The target is the fimbria/pilus outer membrane usher protein of Serratia marcescens, of which the sequence here may be a single domain.

Target sequence: MQQSLALVEVPNAGNVEIINSTGVTTDWRGYAVVPYINSYHKNRINLNPQSFDDSVEIENNSQTVIPTKGAIVVANFASHIGNRIIFKVHHRGTEIPFGAVATLRSDPGKSGIVGNNNAVYMSGMPDAGTITLRWGAGGSCQGNYSIEPNDSASRVKQISLQCE

Starting design, a minibinder of 63 residues: DDEEDIKIAVKLIKGIPDFPKVLEAAAKKYGNPENYPIKVVLAEFKEFLKKNPDYKDYLKLFQ

A model of the two together, with the target as the first chain:
Amino acid sequence: MQQSLALVEVPNAGNVEIINSTGVTTDWRGYAVVPYINSYHKNRINLNPQSFDDSVEIENNSQTVIPTKGAIVVANFASHIGNRIIFKVHHRGTEIPFGAVATLRSDPGKSGIVGNNNAVYMSGMPDAGTITLRWGAGGSCQGNYSIEPNDSASRVKQISLQCE
Amino acid sequence: DDEEDIKIAVKLIKGIPDFPKVLEAAAKKYGNPENYPIKVVLAEFKEFLKKNPDYKDYLKLFQ
């Protein structure tokens, strides 16, 4: 019976689309309501990753809830504001071609274009990861980065990336 | 019935920015259960509405 309610919570992530219900998105607080879910059954709540703001990192986009009749059940999705990073890329002492593409290996949707001075801006970044750069018809390298977790004394972090 | 309770809860959650305080209050009474009885949450909403003049018009949802 559809006599229960799911309260979706995605902290600080507004306009996140809930695939289960057409037109249901999180509000500015990061809450959405999915009414009339199936009591005593598994109800899978799925977020649309294409709706995430570039600055938001959401760890899992699927949760399963099993409500009792006449209940509100909370589906909490871990989220945080990702880091804004300028990578200064170093590759064997050579310049990387303007327009090379950098991607985060764990989430290739996080990408950037290498511009002047071997710099690339990427946002929504985790505290540590692997950056893959690709250029031309086979040029590539990758490098690891990490940053100290903190509340951000600076909105944009600059990191030297050793790319091999 | 449960359907009417759901309709009321949806309106309150969407209309009241501070609704998480109401859920927090309910959780303190029920030990933060996996499933909140909606009637308990609505009772907490009713108390919240009586104390907050900015939202008192929502009391009409309870007749």

Structures and outcomes alike were computed: whether a substitution helped, hurt or left binding unchanged is a prediction, not a measurement.

The first round tried the substitution F19P, with the starting design as the reference, meaning the best design so far. F19 sat in the binder's second helix, where its ring rested against the target's L7, R29 and Y31. The variant was expected to be a weaker binder, so the reference stayed as it was. P19 kept only the contact with Y31, and the salt bridge between the binder's D2 and the target's K69 disappeared as well. N35 and L23 of the binder picked up contacts, but these did not make up the difference. The likely reason is size: proline is too small to cover what the phenylalanine ring covered.

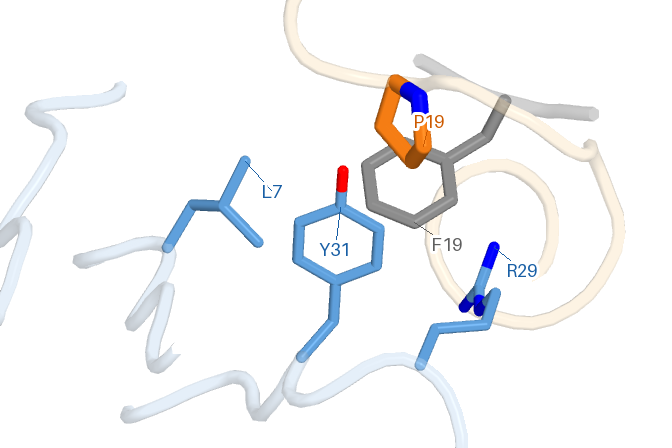
F19P in close-up, with the old side chain in gray, the new one in orange and the target's L7, R29 and Y31 in blue. In every panel, a dashed line is a polar contact in that particular model; the discussion ignores those that don't recur across predictions.

The next round went to the first helix with I6W. I6 lay against Q3, S4 and Y36 of the target, a mixed patch of polar and aromatic surface. The variant scored below the reference, which was kept. W6 moved off Q3 and S4 and onto L5 and P35 while still touching Y36, and the D2–K69 salt bridge was lost again. Tryptophan is much larger than isoleucine, and the site probably could not take in the extra bulk without shifting its neighbors.

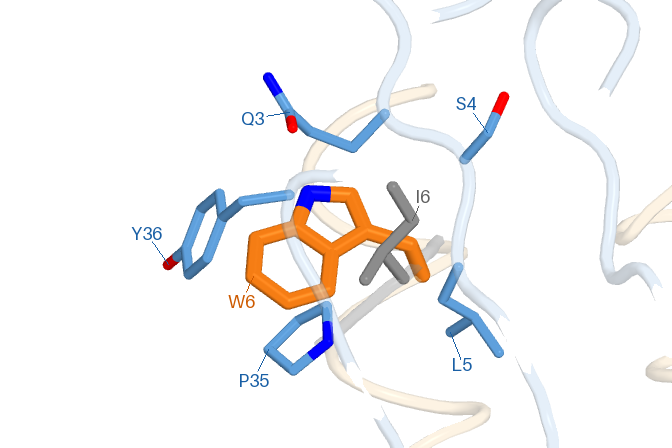
I6W in close-up, with the target's Q3, S4, L5, P35 and Y36.

Y36W came next, in the loop before the third helix. The binder's Y36 met the target through its backbone, which hydrogen-bonded to the backbone of I72. This substitution was predicted to be damaging, and the reference did not change. The backbone pairing survived and the indole gained a contact with I72, yet D2 lost both its contact with Q3 and its salt bridge with K69. One added contact does not guarantee a better interface; a side chain this large may simply be poorly suited to the spot.

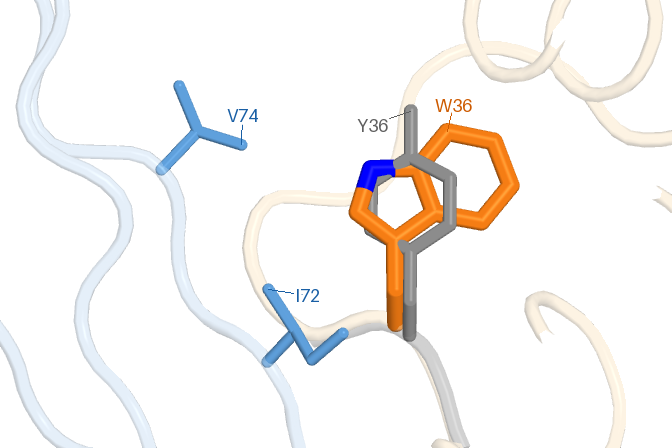
Y36W in close-up, with the target's I72 and V74.

The fourth round shortened a side chain in the third helix: I38A. I38 rested on G70 and I72, and its backbone hydrogen-bonded to that of G70. The variant scored far below the reference, which again stood. The model gave no trustworthy placement for A38, so its contacts cannot be compared. The natural inference is that alanine, with a single methyl group, fills too little of the greasy surface around I72.

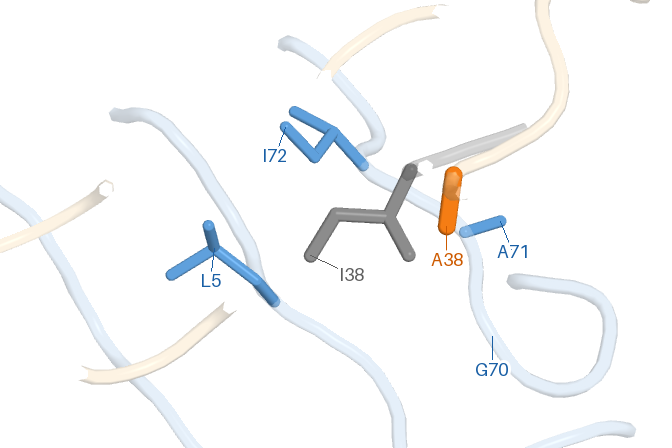
I38A in close-up, the variant laid onto the earlier design's pose, with the target's L5, G70, A71 and I72.

Two substitutions were then made together, F19V and N35R. F19 touched L7, R29 and Y31 as before. N35, in the loop ahead of the third helix, lay against P67 and A71, and its side chain hydrogen-bonded to the backbone of T68. The pair was expected to be a much weaker binder, and the reference was retained. Neither new residue was placed reliably. Valine is smaller than phenylalanine, and arginine brings length and charge where a compact amide had been, but the round cannot say which change did the harm.

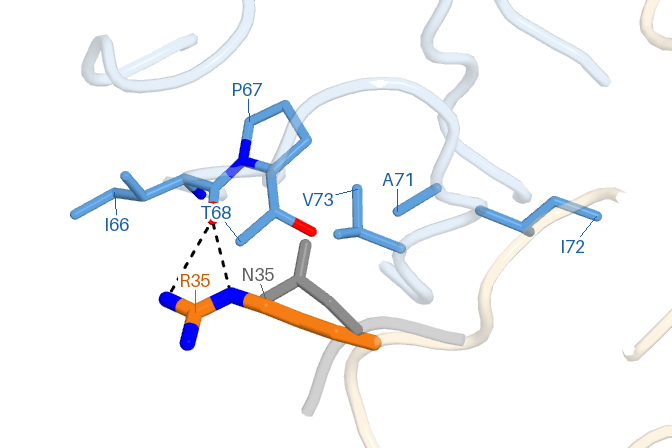
N35R in close-up, with the target's I66, P67, T68, A71, I72 and V73.

P37N followed, one position before the third helix residue I38. P37 made only marginal contact with the target's G70. The substitution was predicted to be tolerated, scoring about level with the reference, and it was not carried forward. N37 had the same slight contact with G70. A side chain that touches so little of the target probably has little to lose when it is exchanged for another of modest size.

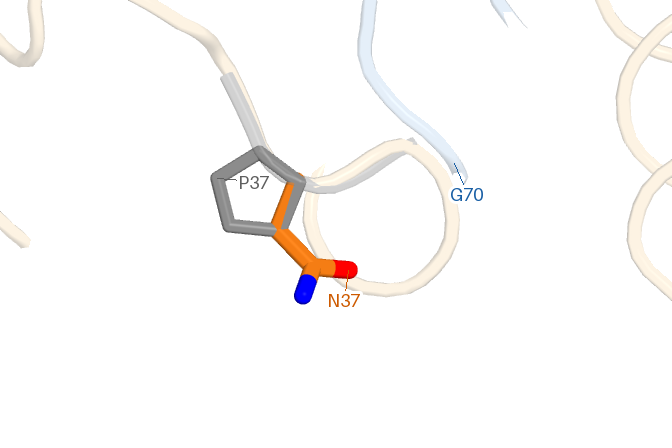
P37N in close-up, with the target's G70.

The following round returned to position 38 with I38L. Isoleucine there rested on G70 and I72 and paired through its backbone with G70. The variant was expected to be a stronger binder and became the new reference. L38 kept the backbone pairing and now lay against L5, G70 and A71. Nearby, the binder's E34 paired backbone to backbone with V74, and N35 hydrogen-bonded to T68 and to the backbone of I66. Leucine is no larger than isoleucine, only branched differently, so shape rather than bulk may explain the gain.

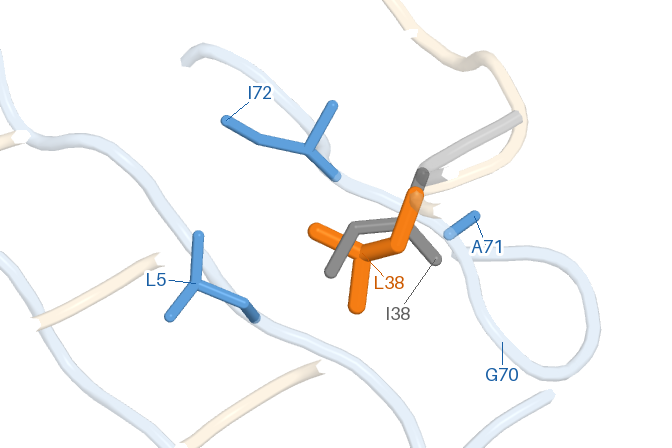
I38L in close-up, with the target's L5, G70, A71 and I72.

I6W was now tried again, this time beside L38. In this reference I6 touched Q3, S4, P35 and Y36. The variant scored below the reference, which was kept. W6 reached a different set of residues, Q3, S4, L5, G70, A71 and I72, and hydrogen-bonded to the backbone of Q3. In exchange, L38 and D2 lost their contacts with G70, and I13 lost V33. The large ring seems to have gained its contacts partly at its neighbors' expense.

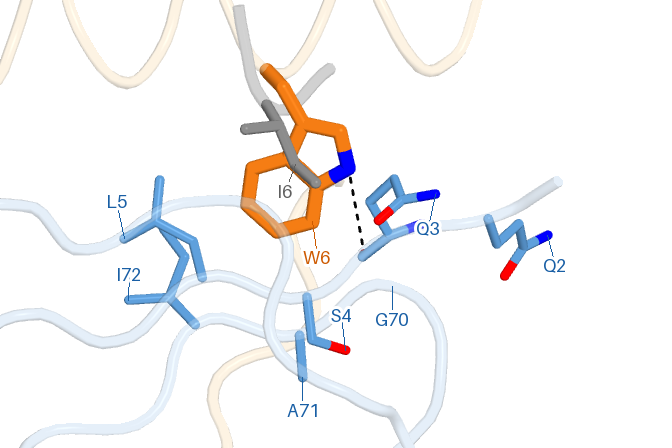
I6W in close-up, with the target's Q2, Q3, S4, L5, G70, A71 and I72.

I16F moved to the loop between the first two helices. The side chain of I16 was only just in reach of the target's R29. The substitution was predicted to be severely damaging, and the reference remained in place. F16 was no closer to the target than I16 had been, while F19 lost its contact with Y31 and E34 its backbone pairing with V74. The direct contacts do not explain so large a drop; perhaps the bulky ring disturbed the binder itself.

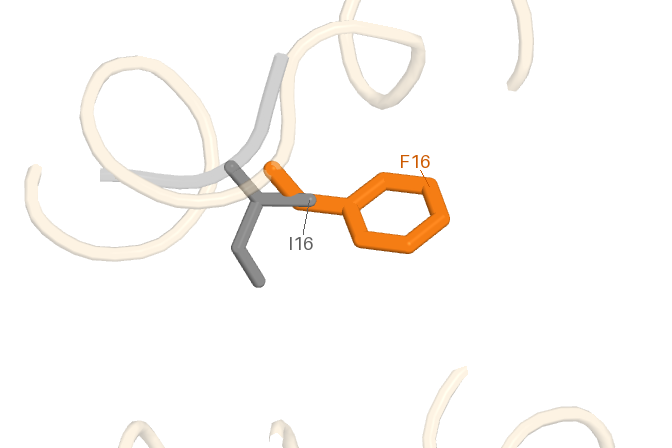
I16F in close-up, where no target residue is close enough to be drawn.

L38M tested another greasy side chain in the third helix. L38 lay against L5, G70 and A71, with its backbone bonded to that of G70. The variant was expected to be a weaker binder, so leucine stayed. M38 kept the backbone bond and touched L5, G70 and I72, a very similar set, though D2 lost G70 and N35 lost its hydrogen bond to T68. Methionine is more flexible than leucine, and holding it still may cost more.

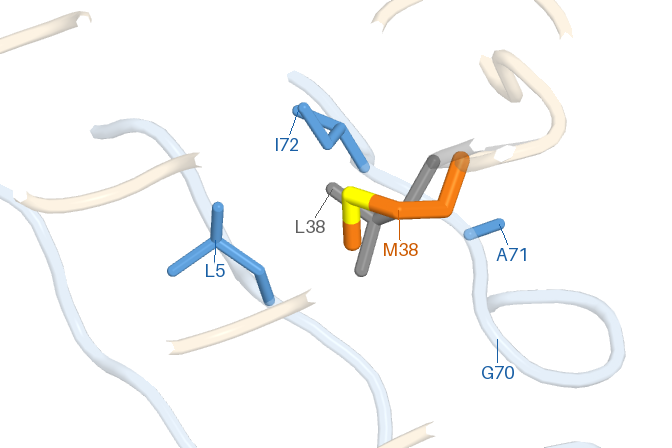
L38M in close-up, with the target's L5, G70, A71 and I72.

Position 36 came up again with Y36V. The tyrosine rested on the target's I72 and paired with it backbone to backbone. This variant scored above the reference and replaced it. V36 kept the backbone pairing but gave up the side-chain contact. D2 gained a contact with K69 and N35 one with T68, while E34 lost its pairing with V74. Since the larger tryptophan had done worse here, a compact side chain may suit this position because the backbone does the main work.

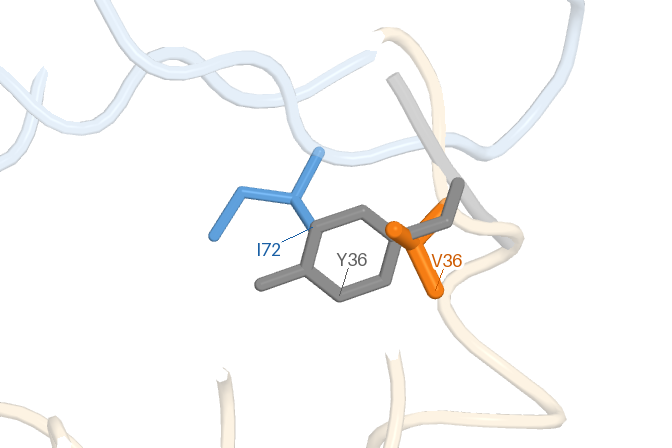
Y36V in close-up, with the target's I72.

The next round combined E3H in the first helix with P20R in the second. E3 lay against the target's Y36, and P20 against its Y31. Together the two substitutions were predicted to be advantageous, and the double variant became the reference. H3 stayed on Y36 and added a hydrogen bond to it; R20 stayed on Y31 and formed a salt bridge with E9. The backbones of I13 and I16 also hydrogen-bonded to R29. Opposite charges meeting at E9 offer a sensible reason, but the two changes were not separated, so neither can take the credit.

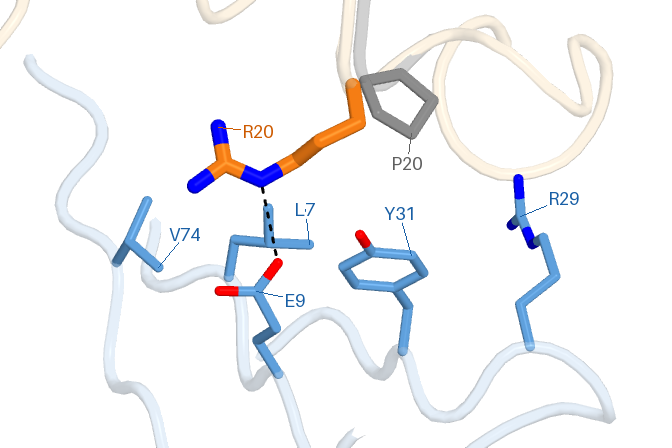
P20R in close-up, with the target's L7, E9, R29, Y31 and V74.

F19Y made a small change at position 19, adding one hydroxyl group to the ring. F19 rested, as before, on L7, R29 and Y31. The variant scored far below the reference, which was kept. Y19 touched the same three residues, R20 gained a contact with E9, and L38 lost one with I72. The contacts hardly account for a fall of this size. One possibility is that the polar hydroxyl was poorly accommodated where a purely greasy ring had been.

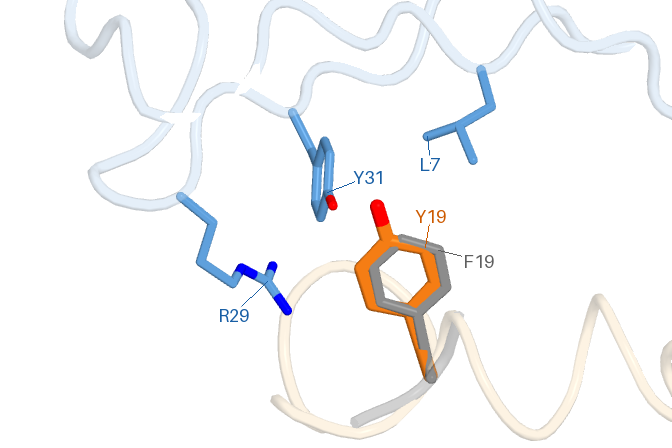
F19Y in close-up, with the target's L7, R29 and Y31.

E34Y changed a loop residue that only grazed I72, V73 and V74. It was predicted to be tolerated, on a par with the reference, and was not adopted. Y34 grazed the same three residues, and L38 lost its contact with L5. With so little contact before or after, neither the charge of glutamate nor the ring of tyrosine seems to matter much here.

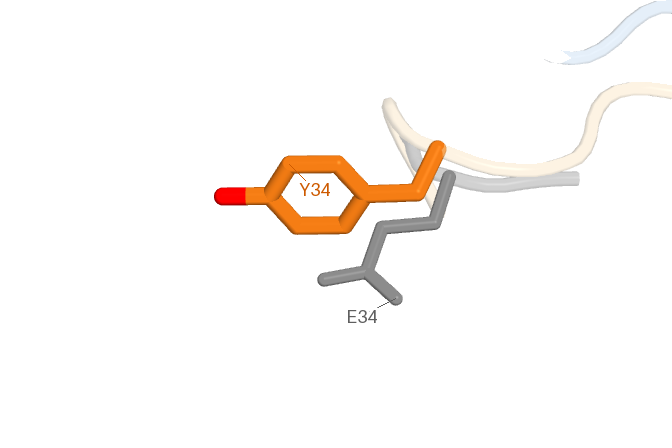
E34Y in close-up, where no target residue is close enough to be drawn.

Another pair followed, D2T and I13R, both in the first helix. D2 touched Q3 and G70 and formed a salt bridge with K69. I13 lay against V33, and its backbone hydrogen-bonded to R29. The double variant was expected to be a much weaker binder, and the reference held. T2 kept only Q3. R13 found a salt bridge with the target's D27 and touched Y31 and V33, but it also sat close to R29, which carries the same charge. Lost attraction at K69 and new repulsion at R29 are both plausible causes, and the round does not separate them.

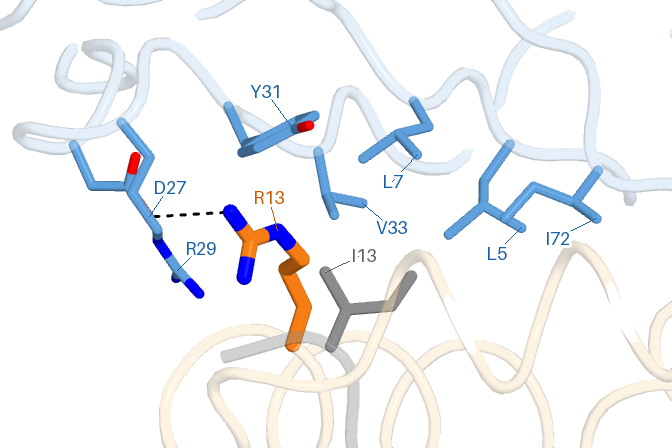
I13R in close-up, with the target's L5, L7, D27, R29, Y31, V33 and I72.

D2L and L38S were also made together. D2 had its salt bridge with K69 and its contacts with Q3 and G70; L38 rested on L5, G70, A71 and I72, with its backbone bonded to G70. The pair scored far below the reference, which did not change. Neither new residue could be placed with confidence. Leucine cannot replace a charge facing lysine, and serine is small and polar where a greasy side chain had been, so either change could have done damage.

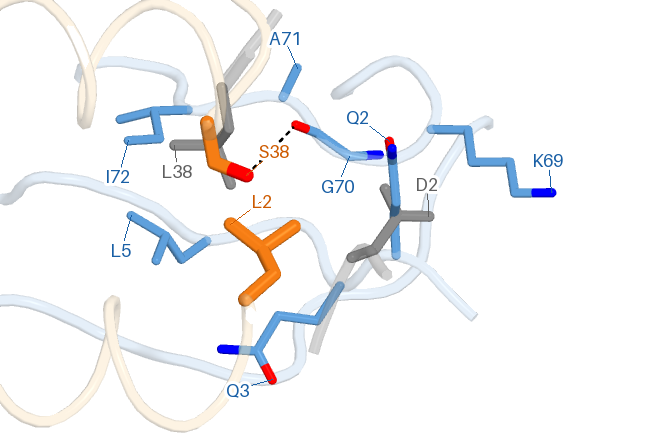
L38S and D2L in close-up, with the target's Q2, Q3, L5, K69, G70, A71 and I72.

P37Y put a large ring at the position just before V36's other neighbor, L38. P37 only skimmed G70 and A71. The substitution was predicted to be severely damaging, and proline stayed. Y37 rested more firmly on G70, but D2 lost its contacts with Q3 and G70, and L38 lost L5. Asparagine had been tolerated here, so the trouble is probably the bulk of tyrosine, not the absence of proline.

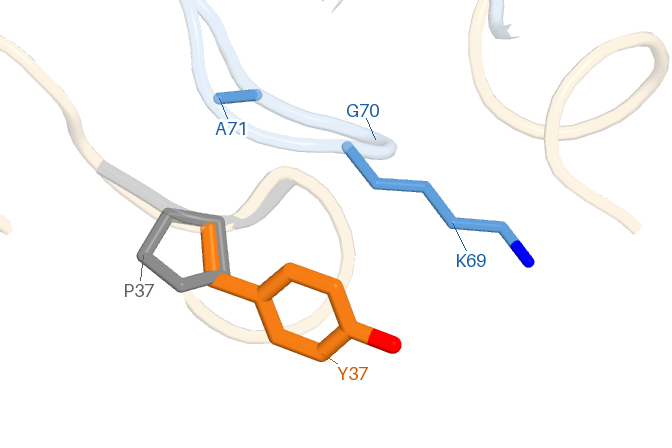
P37Y in close-up, with the target's K69, G70 and A71.

F19L was then paired with R20N. F19 covered L7, R29 and Y31, while R20 touched Y31 and held its salt bridge with E9. The double variant was expected to be a far weaker binder, and the reference was kept. L19 held no lasting contact with the target. N20 still touched Y31 but lost the salt bridge, as asparagine carries no charge, and D2 lost K69 and G70. The loss of the ring and the loss of the charge came together, so their shares are unknown.

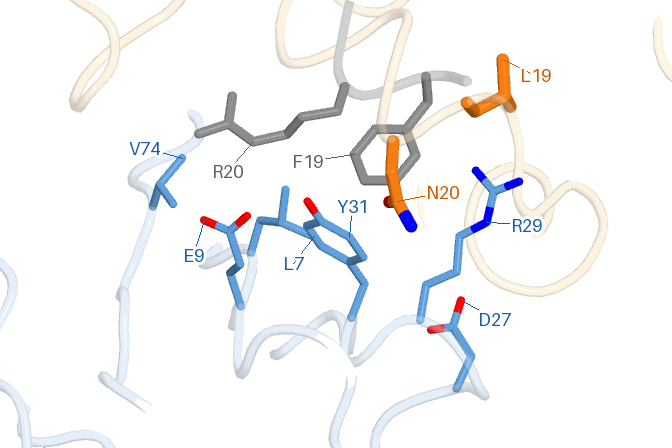
R20N and F19L in close-up, with the target's L7, E9, D27, R29, Y31 and V74.

F19D and E34M formed the next pair. F19 again lay on L7, R29 and Y31, and E34 grazed I72, V73 and V74. The variant scored far below the reference, which stood. Neither new residue had a dependable position in the model. Aspartate is small and charged, a poor substitute for a greasy ring, and is the likelier culprit given that tyrosine was tolerated at position 34; methionine there was never tested alone.

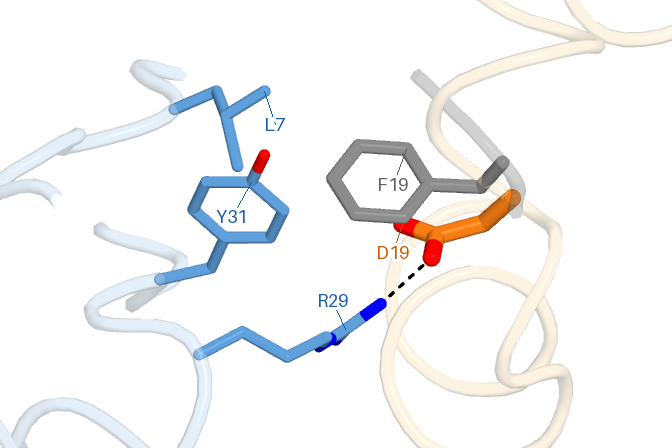
F19D in close-up, with the target's L7, R29 and Y31.

That was the last round, and the best design overall was the one carrying E3H, P20R, Y36V and I38L. It is predicted to be a far stronger binder than the starting design.

Best design: DDHEDIKIAVKLIKGIPDFRKVLEAAAKKYGNPENVPLKVVLAEFKEFLKKNPDYKDYLKLFQ

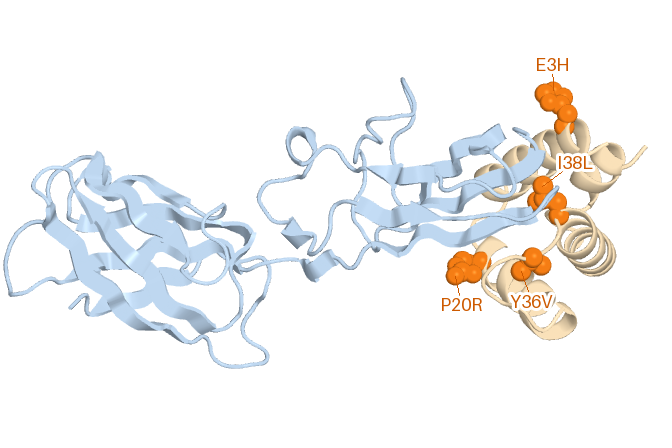
The whole complex, with the target in pale blue, the binder in pale orange and the side chains that differ from the starting design as orange spheres.

What does this target want from a binder? The predictions favor a greasy core flanked by well-placed charges. At position 19 they favor phenylalanine, lying on the target's L7, R29 and Y31: every replacement scored lower, even tyrosine, although three of the five were tested alongside another change. At position 38 they favor leucine against L5, G70, A71 and I72, ahead of isoleucine and methionine, with alanine far behind. Position 6 favors isoleucine over tryptophan, in both settings tried.

Position 36 favors a compact valine, whose backbone pairs with I72, and positions 16 and 37 are best kept free of large rings. Position 34 appears more forgiving.

Among the polar contacts, aspartate at position 2 faces K69, arginine at position 20 faces E9, histidine at position 3 meets Y36, and asparagine at position 35 bonds with the loop around T68. These are reasonable choices to keep, but each was tested only in combination, so the support for any one of them is weaker. The same doubt applies to avoiding arginine at position 13, near the target's R29. The broader lesson is to judge a substitution by what its neighbors lose as well as by what it gains.